# Mutating a minibinder against a Sinomicrobium response regulator

The starting design is a 93-residue minibinder that rests its fourth and fifth helices against the target, a response regulator from Sinomicrobium. None of these binders was made or assayed; all structures and binding effects are predictions.

Starting design: MEELREILEVFKELRKKFPEEIEKDPELKKGFEEAIKVAERAIEKSKTADEEGKLRLPHILWVLMMIAKNVKEGNLKSIPPSLFKKLLKKVEQ

Target: MKRTFFKLAIVDDDEYSIKLFEKTVKEIKLWVGLMVFRNESELTAYLSDRQNNVPNILFLKLNLPDKNVLVYLQELRKQQRLQNTLITVYSVTASEESIEEVFVNGANIYMDQPRTYEEFKTVLEKVLKINFQYLESNLNIENFLYRI

Predicted structure:
Amino acid sequence: MKRTFFKLAIVDDDEYSIKLFEKTVKEIKLWVGLMVFRNESELTAYLSDRQNNVPNILFLKLNLPDKNVLVYLQELRKQQRLQNTLITVYSVTASEESIEEVFVNGANIYMDQPRTYEEFKTVLEKVLKINFQYLESNLNIENFLYRI
Amino acid sequence: MEELREILEVFKELRKKFPEEIEKDPELKKGFEEAIKVAERAIEKSKTADEEGKLRLPHILWVLMMIAKNVKEGNLKSIPPSLFKKLLKKVEQ
């Protein structure tokens, strides 16, 4: 049956953004479970329990109040359990310098946060497709390059 | 890792595909030089880094692969020297 149920996590403190994300995930015909964390400390507590499965895909809001996202990215990338987790950082606005810094510190994708549901759905579907292609390719460079 | 050697060769071949564009644009030329340097240093670090340093290599490979894809599709502005200079500092850590 379904043994490839993907675990998606979001870290975001804005209820409107969380609701858009939840609605979009519900409407996508994919085998995806959604976890919502309101701050980085909640995700950290979740990950510290060895019985909890790590997310396959993590969405992380750039400007969270409790910890600098670049520091948190470094902490996440030191964990071998998360080595294959694809991390998308997103924000309404970010400087080119900030975007470069998130990539350098461990983000795989930077996503401009859409302002409408339709834009959000389009962008989220694109990001999920990239994540599924990556997971299917097992980091095979030839397959990855041809599929994208 | 063998994937790092593969991506190094991809960047070298992409550099050969755009000789006029590179000649006309010093930033593009620098971007290719820095991307190749990152790949070369990552290969060396794959042999010598401690376990913490080795955990960064899959991410470095991801960044190189995504940029190579964009360059292969003709988006030459996706290869900024500033990104690779920062990435090189991370590889050296």

Binder helix 4 runs from target K78 to a nonpolar patch around target I141 and L145, with H59 and W62 hydrogen-bonding to the target backbone along the way. Helix 5 faces target V104 and the acidic E97, E100 and E101.

Each mutant is built from and compared with the reference, the best design so far. All mutations are in the binder, and target residues are marked as such.

## Mutant 1: K72L+P80K

K72 in helix 4 has no lasting target contact, and loop residue P80 grazes target E100. Would K72L+P80K be predicted to bind less well than the reference?

Result: Yes, far less well. The mutant cannot be placed reliably on the target, and the effects of the two mutations cannot be separated.

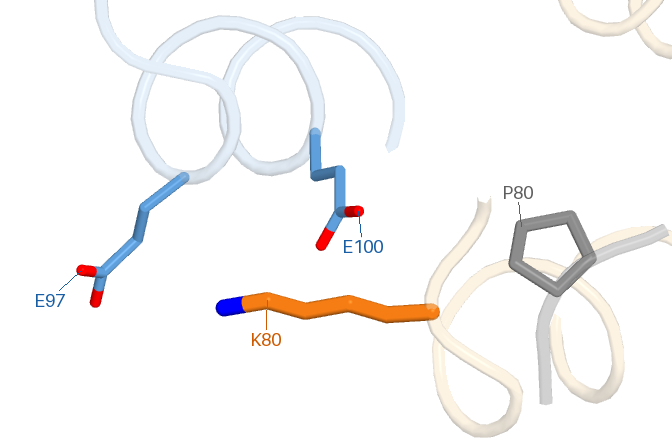
P80K near target E97 and E100, with the old side chain gray, the new one orange and target residues blue. The close-ups each come from a single predicted structure, whose polar contacts are dashed; the discussion ignores those that don't recur across predictions.

## Mutant 2: E52Y+H59Q

In helix 4, E52 forms a salt bridge with target K78, while H59 hydrogen-bonds to the backbone of target F103 and lies against target G106 and A107. Does E52Y+H59Q weaken predicted binding?

Result: Yes, greatly. No dependable complex emerges. Tyrosine gives up the negative charge and glutamine the flat ring, so either could be responsible.

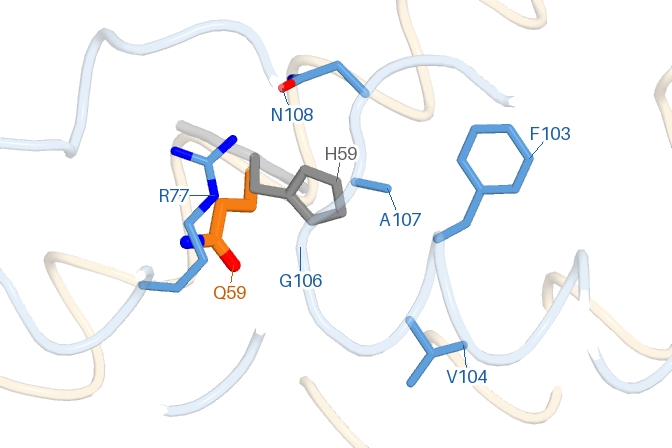
H59Q beside target F103, G106 and A107.

## Mutant 3: W62K+L83R

W62 in helix 4 nestles among target L86, N108, Y134 and F144, and L83 in helix 5 touches target E100. Hypothetically, would W62K+L83R make binding worse or better?

Result: Much worse in the prediction, with no settled placement. Putting a charge where a large ring meets mostly nonpolar neighbors is a plausible cause, though L83R may contribute.

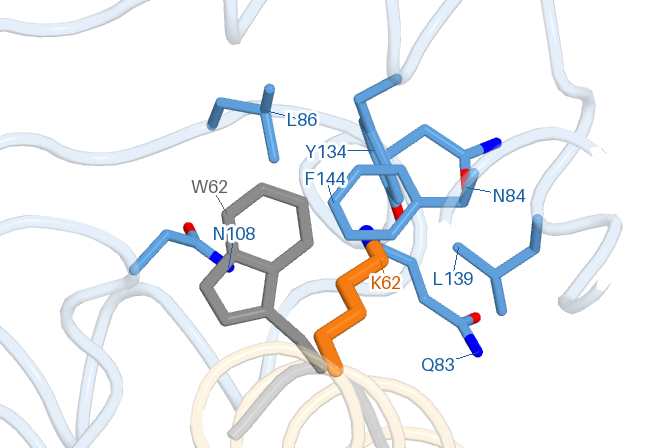
W62K overlaid on the reference pose, among target L86, N108, Y134 and F144.

## Mutant 4: L55F

L55 in helix 4 leans on target K78 and Q80. Would L55F be expected to bind less well than the reference?

Result: Yes, much less well. The binder's position becomes uncertain, perhaps because a rigid ring is too bulky for the space leucine fills.

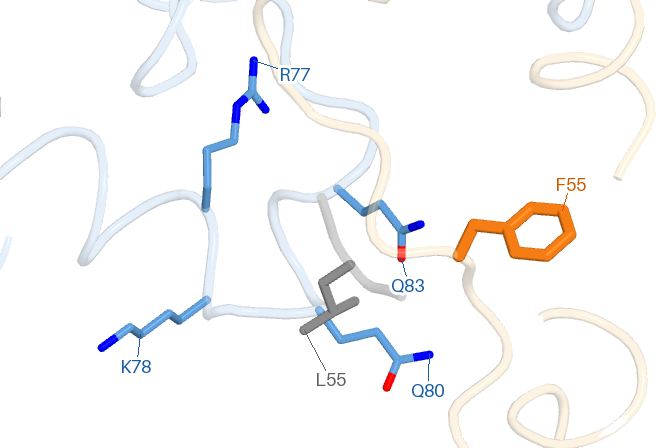
L55F overlaid on the reference pose, near target K78, Q80 and Q83.

## Mutant 5: E3Q

E3 lies in helix 1 and makes no persistent contact with the target. Does E3Q weaken computed binding?

Result: Yes, sharply, leaving no trustworthy pose. The contacts do not explain this. The starting interface may be marginal, which calls for caution in reading other large losses from this design.

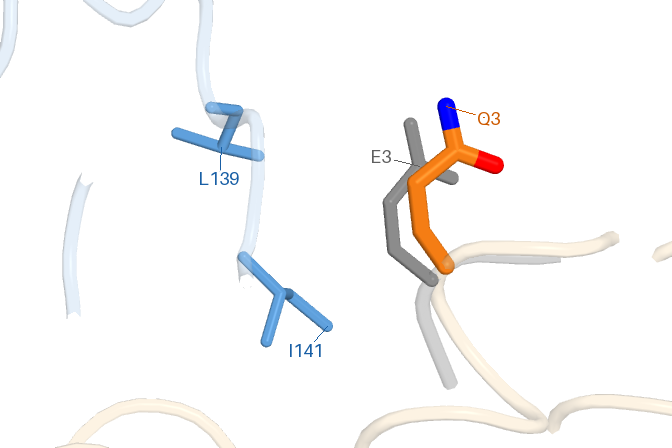
E3Q overlaid on the reference pose, with target L139 and I141.

## Mutant 6: E52D+S82A

E52 pairs with target K78, and S82 in helix 5 hydrogen-bonds to target E100. Hypothetically, would E52D+S82A make binding worse or better?

Result: Far worse as modelled, with no clear docking position. Aspartate keeps the charge but shortens its reach, and alanine lacks serine's hydroxyl; either loss might matter.

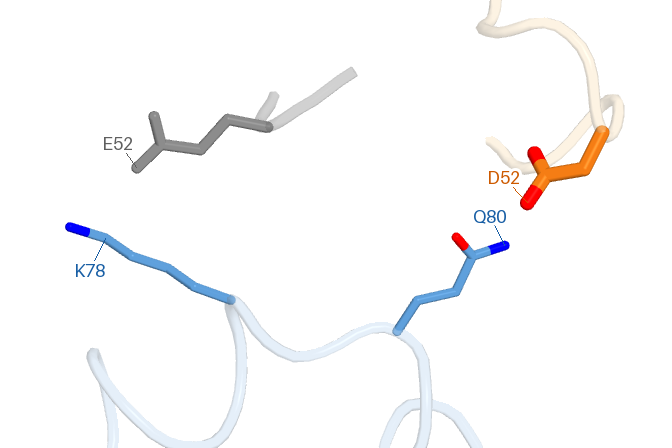
E52D overlaid on the reference pose, near target K78 and Q80.

## Mutant 7: H59L+K90H

H59 bonds to the backbone of target F103. K90 in helix 5 rests on target V104 and hydrogen-bonds to target N105. Would H59L+K90H be predicted to bind less well than the reference?

Result: Yes, by a wide margin, and the complex is poorly defined. Leucine's side chain cannot hydrogen-bond, and histidine may not reach as far as lysine, but neither mutation is tested alone.

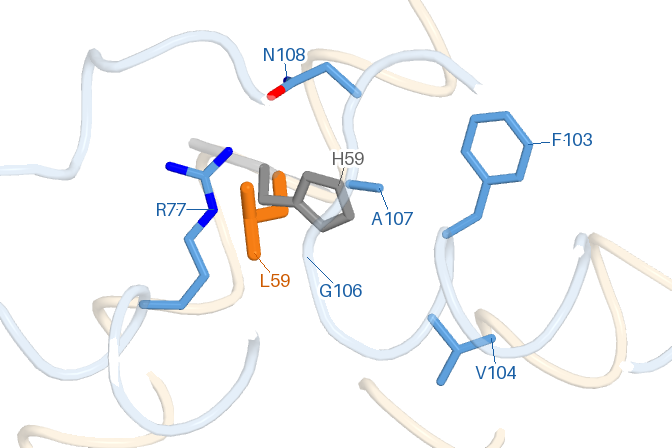
H59L beside target F103, G106 and A107.

## Mutant 8: E52D+K69A

Toward opposite ends of helix 4, E52 pairs with target K78 and K69 lies against target L145. Does E52D+K69A weaken predicted binding?

Result: Yes, severely. No reliable arrangement is found. Both mutants containing E52D fare badly, hinting that length matters there, although each carries a second mutation.

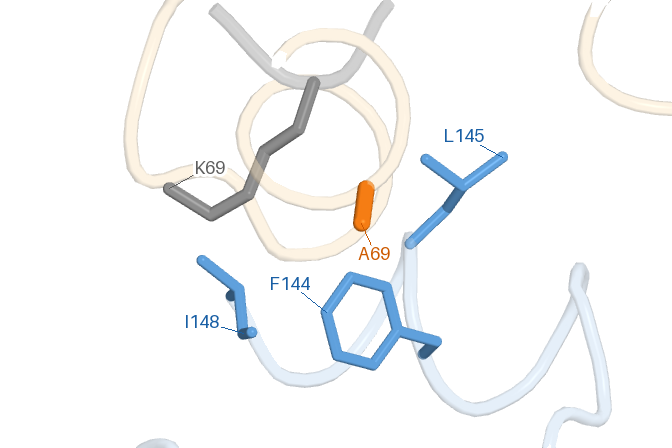
K69A overlaid on the reference pose, near target F144, L145 and I148.

## Mutant 9: F84L

F84 sits in helix 5 without consistently touching the target. Hypothetically, would F84L make binding worse or better?

Result: Better, by prediction, and this mutant becomes the reference. L84 also stays off the target, but nearby K86 gains a salt bridge with target E101. The smaller side chain may act indirectly, changing how helix 5 settles.

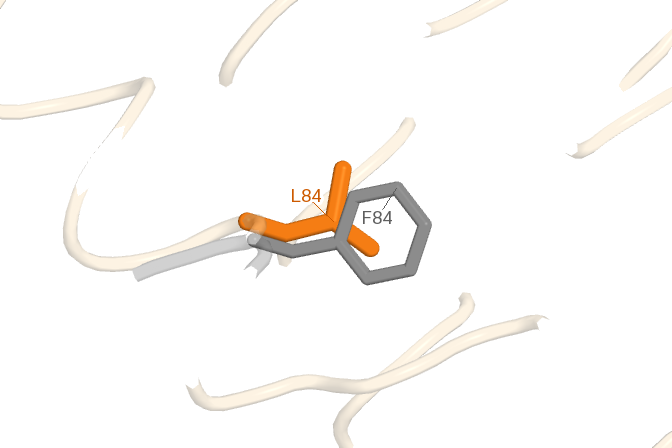
F84L, with no target residue close enough to draw.

## Mutant 10: P58K

P58, within helix 4, touches target Q83. Would P58K be expected to bind less well than the reference?

Result: No, it is expected to bind better, and P58K joins F84L in the reference. K58 keeps the contact with target Q83 and adds a hydrogen bond to target N84. L87 regains contact with target V104, while K86 loses its bridge to target E101. Lysine's reach probably helps, as may removing a proline from a helix.

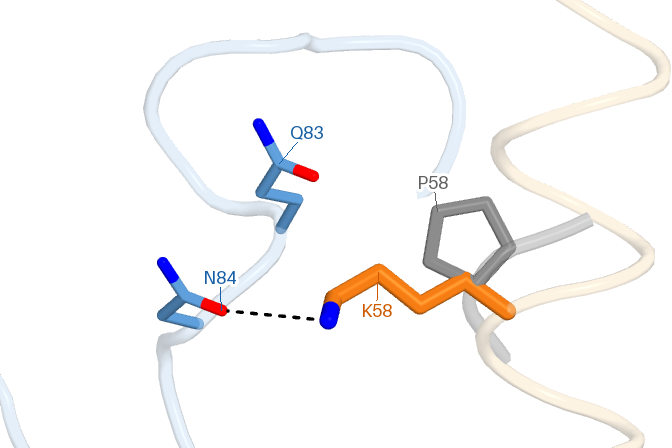
P58K beside target Q83 and N84.

## Mutant 11: W62E+S82Y

W62 now sits against target L86, N108 and Y134, and S82 hydrogen-bonds to target E100. Does W62E+S82Y weaken modelled binding?

Result: Yes, greatly. E62 hydrogen-bonds to target N108 and Y134 but leaves target L86, and Y82 only brushes target E100. K58, M65 and K69 pick up contacts too. These gains apparently cannot repay the loss of the ring, the serine's bond, or both.

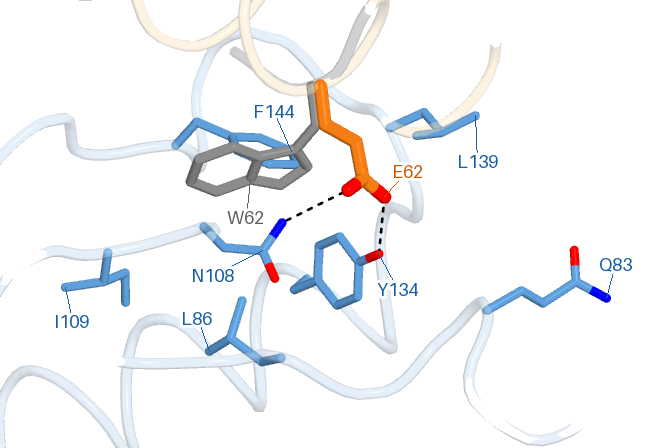
W62E among target L86, N108, Y134 and F144.

## Mutant 12: L55F+L83Y

L55 lies against target K78, Q80 and Q83, and L83 against target E100. Hypothetically, would L55F+L83Y make binding worse or better?

Result: Far worse in the prediction, with no convincing placement. L55F is damaging alone in mutant 4, so crowding at position 55 is the likelier explanation.

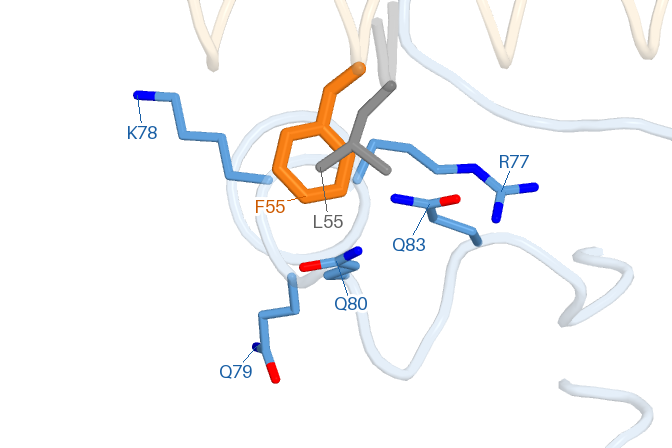
L55F near target K78, Q80 and Q83.

## Mutant 13: S78A

The binder's S78 is a loop residue with no regular target partner. Would S78A be predicted to bind less well than the reference?

Result: No, about as well, and the reference stays. A78 likewise finds no partner, suggesting that the hydroxyl contributes little.

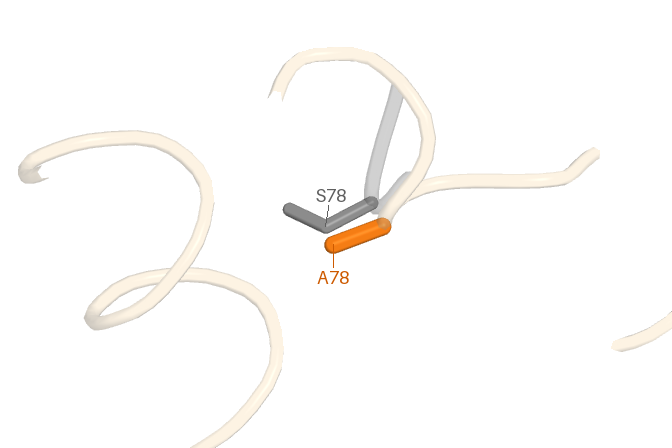
S78A, with no target residue near enough to show.

## Mutant 14: E52Q+K58Y

E52 forms its salt bridge with target K78, while K58 touches target Q83 and bonds to target N84. Does E52Q+K58Y weaken predicted binding?

Result: No, it looks unaffected, and neither mutation is kept. Q52 stays against target K78 and hydrogen-bonds to its backbone. Y58 preserves lysine's contacts and adds a bond to target Y134, and M65 meets target F144. Either the salt bridge is dispensable here or the new contacts offset its loss.

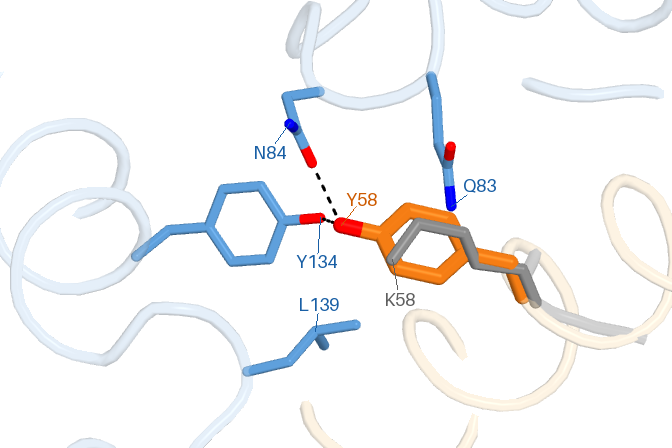
K58Y beside target Q83, N84 and Y134.

## Mutant 15: E73K

E73 in helix 4 only skims target I148. Hypothetically, would E73K make binding worse or better?

Result: Neither, as computed, so the reference stands. K73 settles against target I148 and M65 against target F144. Tolerance of a charge reversal suggests that this position is peripheral.

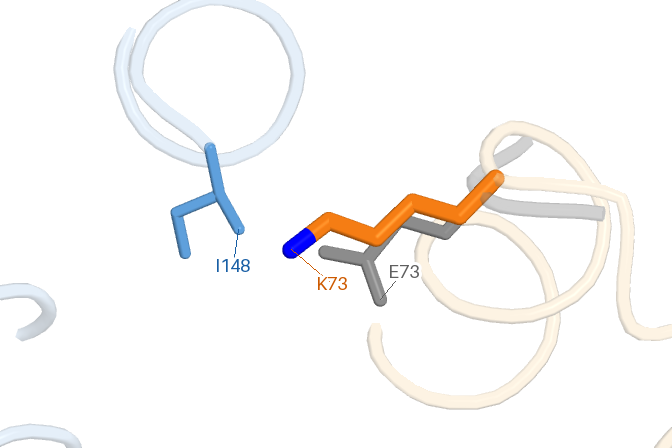
E73K next to target I148.

## Mutant 16: W62H

W62 occupies the site lined by target L86, N108 and Y134. Would W62H be expected to bind less well than the reference?

Result: Yes, less well. H62 loses those partners and touches target I141 instead, while K58 gains a hydrogen bond to target Q83. Histidine's smaller, more polar ring probably cannot fill the site.

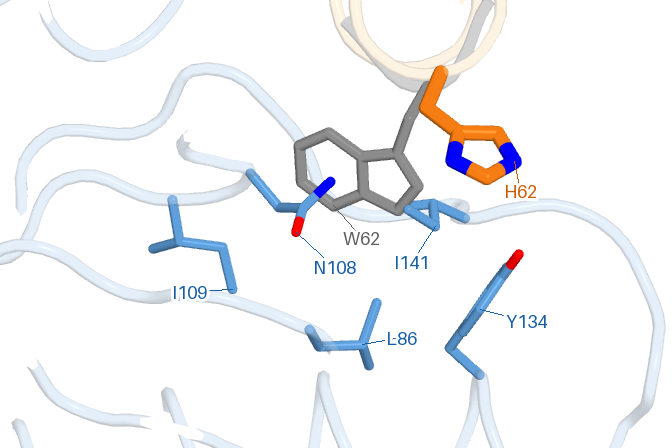
W62H among target L86, N108, Y134 and I141.

## Mutant 17: L83F

L83 in helix 5 rests on target E100. Does L83F weaken modelled binding?

Result: No, it looks unchanged, and L83F is not carried forward. F83 extends its contacts to target F103 and V104, and K86 trades packing against target E101 for a salt bridge. However, S82 loses its bond to target E100, so gains and losses may cancel.

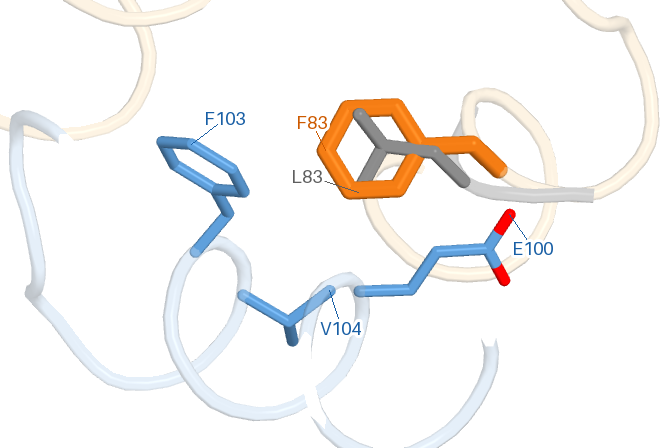
L83F beside target E100, F103 and V104.

## Mutant 18: I43V+P80K

I43 in helix 3 has no sustained target contact, and loop residue P80 lightly touches target E100. Hypothetically, would I43V+P80K make binding worse or better?

Result: Better, by prediction, and both mutations enter the reference. K80 forms a salt bridge with target E96, M65 gains contact with target F144, and V43 remains off the interface. The new charge pair is a plausible cause, but neither mutation is isolated. P80K also appears in the much poorer mutant 1, so that loss may reflect K72L or the earlier reference.

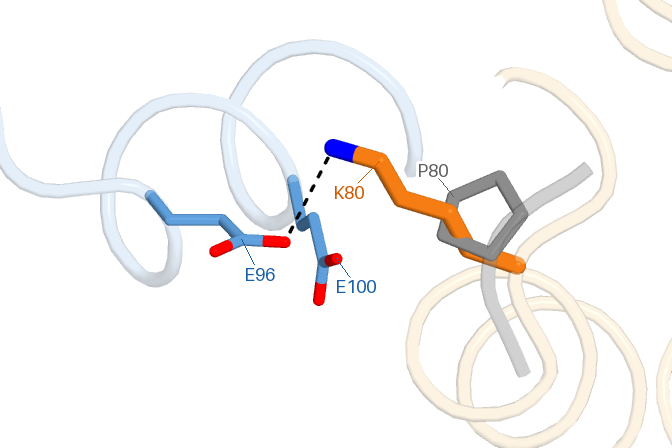
P80K near target E96 and E100.

## The final design

The best design is mutant 18, carrying I43V+P58K+P80K+F84L. It is predicted to bind far better than the start, and its interface is modelled with confidence.

Final design: MEELREILEVFKELRKKFPEEIEKDPELKKGFEEAIKVAERAVEKSKTADEEGKLRLKHILWVLMMIAKNVKEGNLKSIKPSLLKKLLKKVEQ

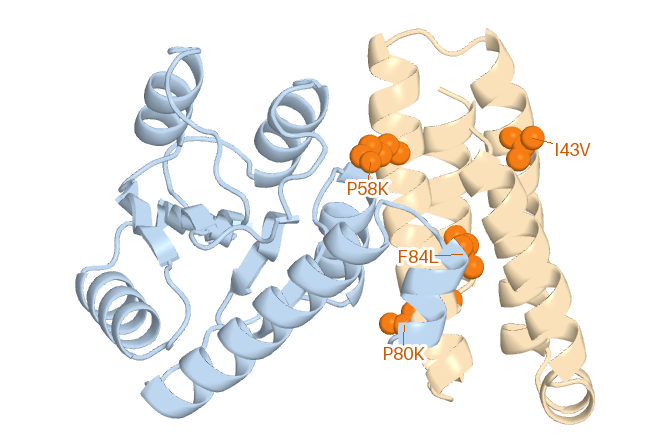
The final complex, with the target pale blue, the binder pale orange and side chains that differ from the start as orange spheres.

## What this target wants from a binder

Along helix 4, the predictions favor tryptophan at 62, where it fits among target L86, I130 and Y134 and bonds to the backbone of target N108. They favor leucine over phenylalanine at 55, and a long hydrogen-bonding side chain at 58 to reach target N84: lysine, or tyrosine as seen alongside E52Q. H59 bonds to the backbone of target F103 and G106, and E52 pairs with target K78, though neither is mutated alone. M65, M66, K69 and K72 cover the nonpolar patch of target I141, F144, L145 and I148.

Around helix 5, the favored design meets the target's acidic stretch with lysines at 80 and 86 and a small hydrogen-bond donor at 82. L87 and K90 cover target V104, and position 83 accepts leucine or phenylalanine. Leucine is preferred at 84, despite lying off the interface.

The predictions argue against a smaller or charged residue at 62, an aromatic ring at 55, proline at 58 and, less certainly, aspartate at 52. Extra contacts alone do not ensure better predicted binding, especially when the packing around W62 is given up.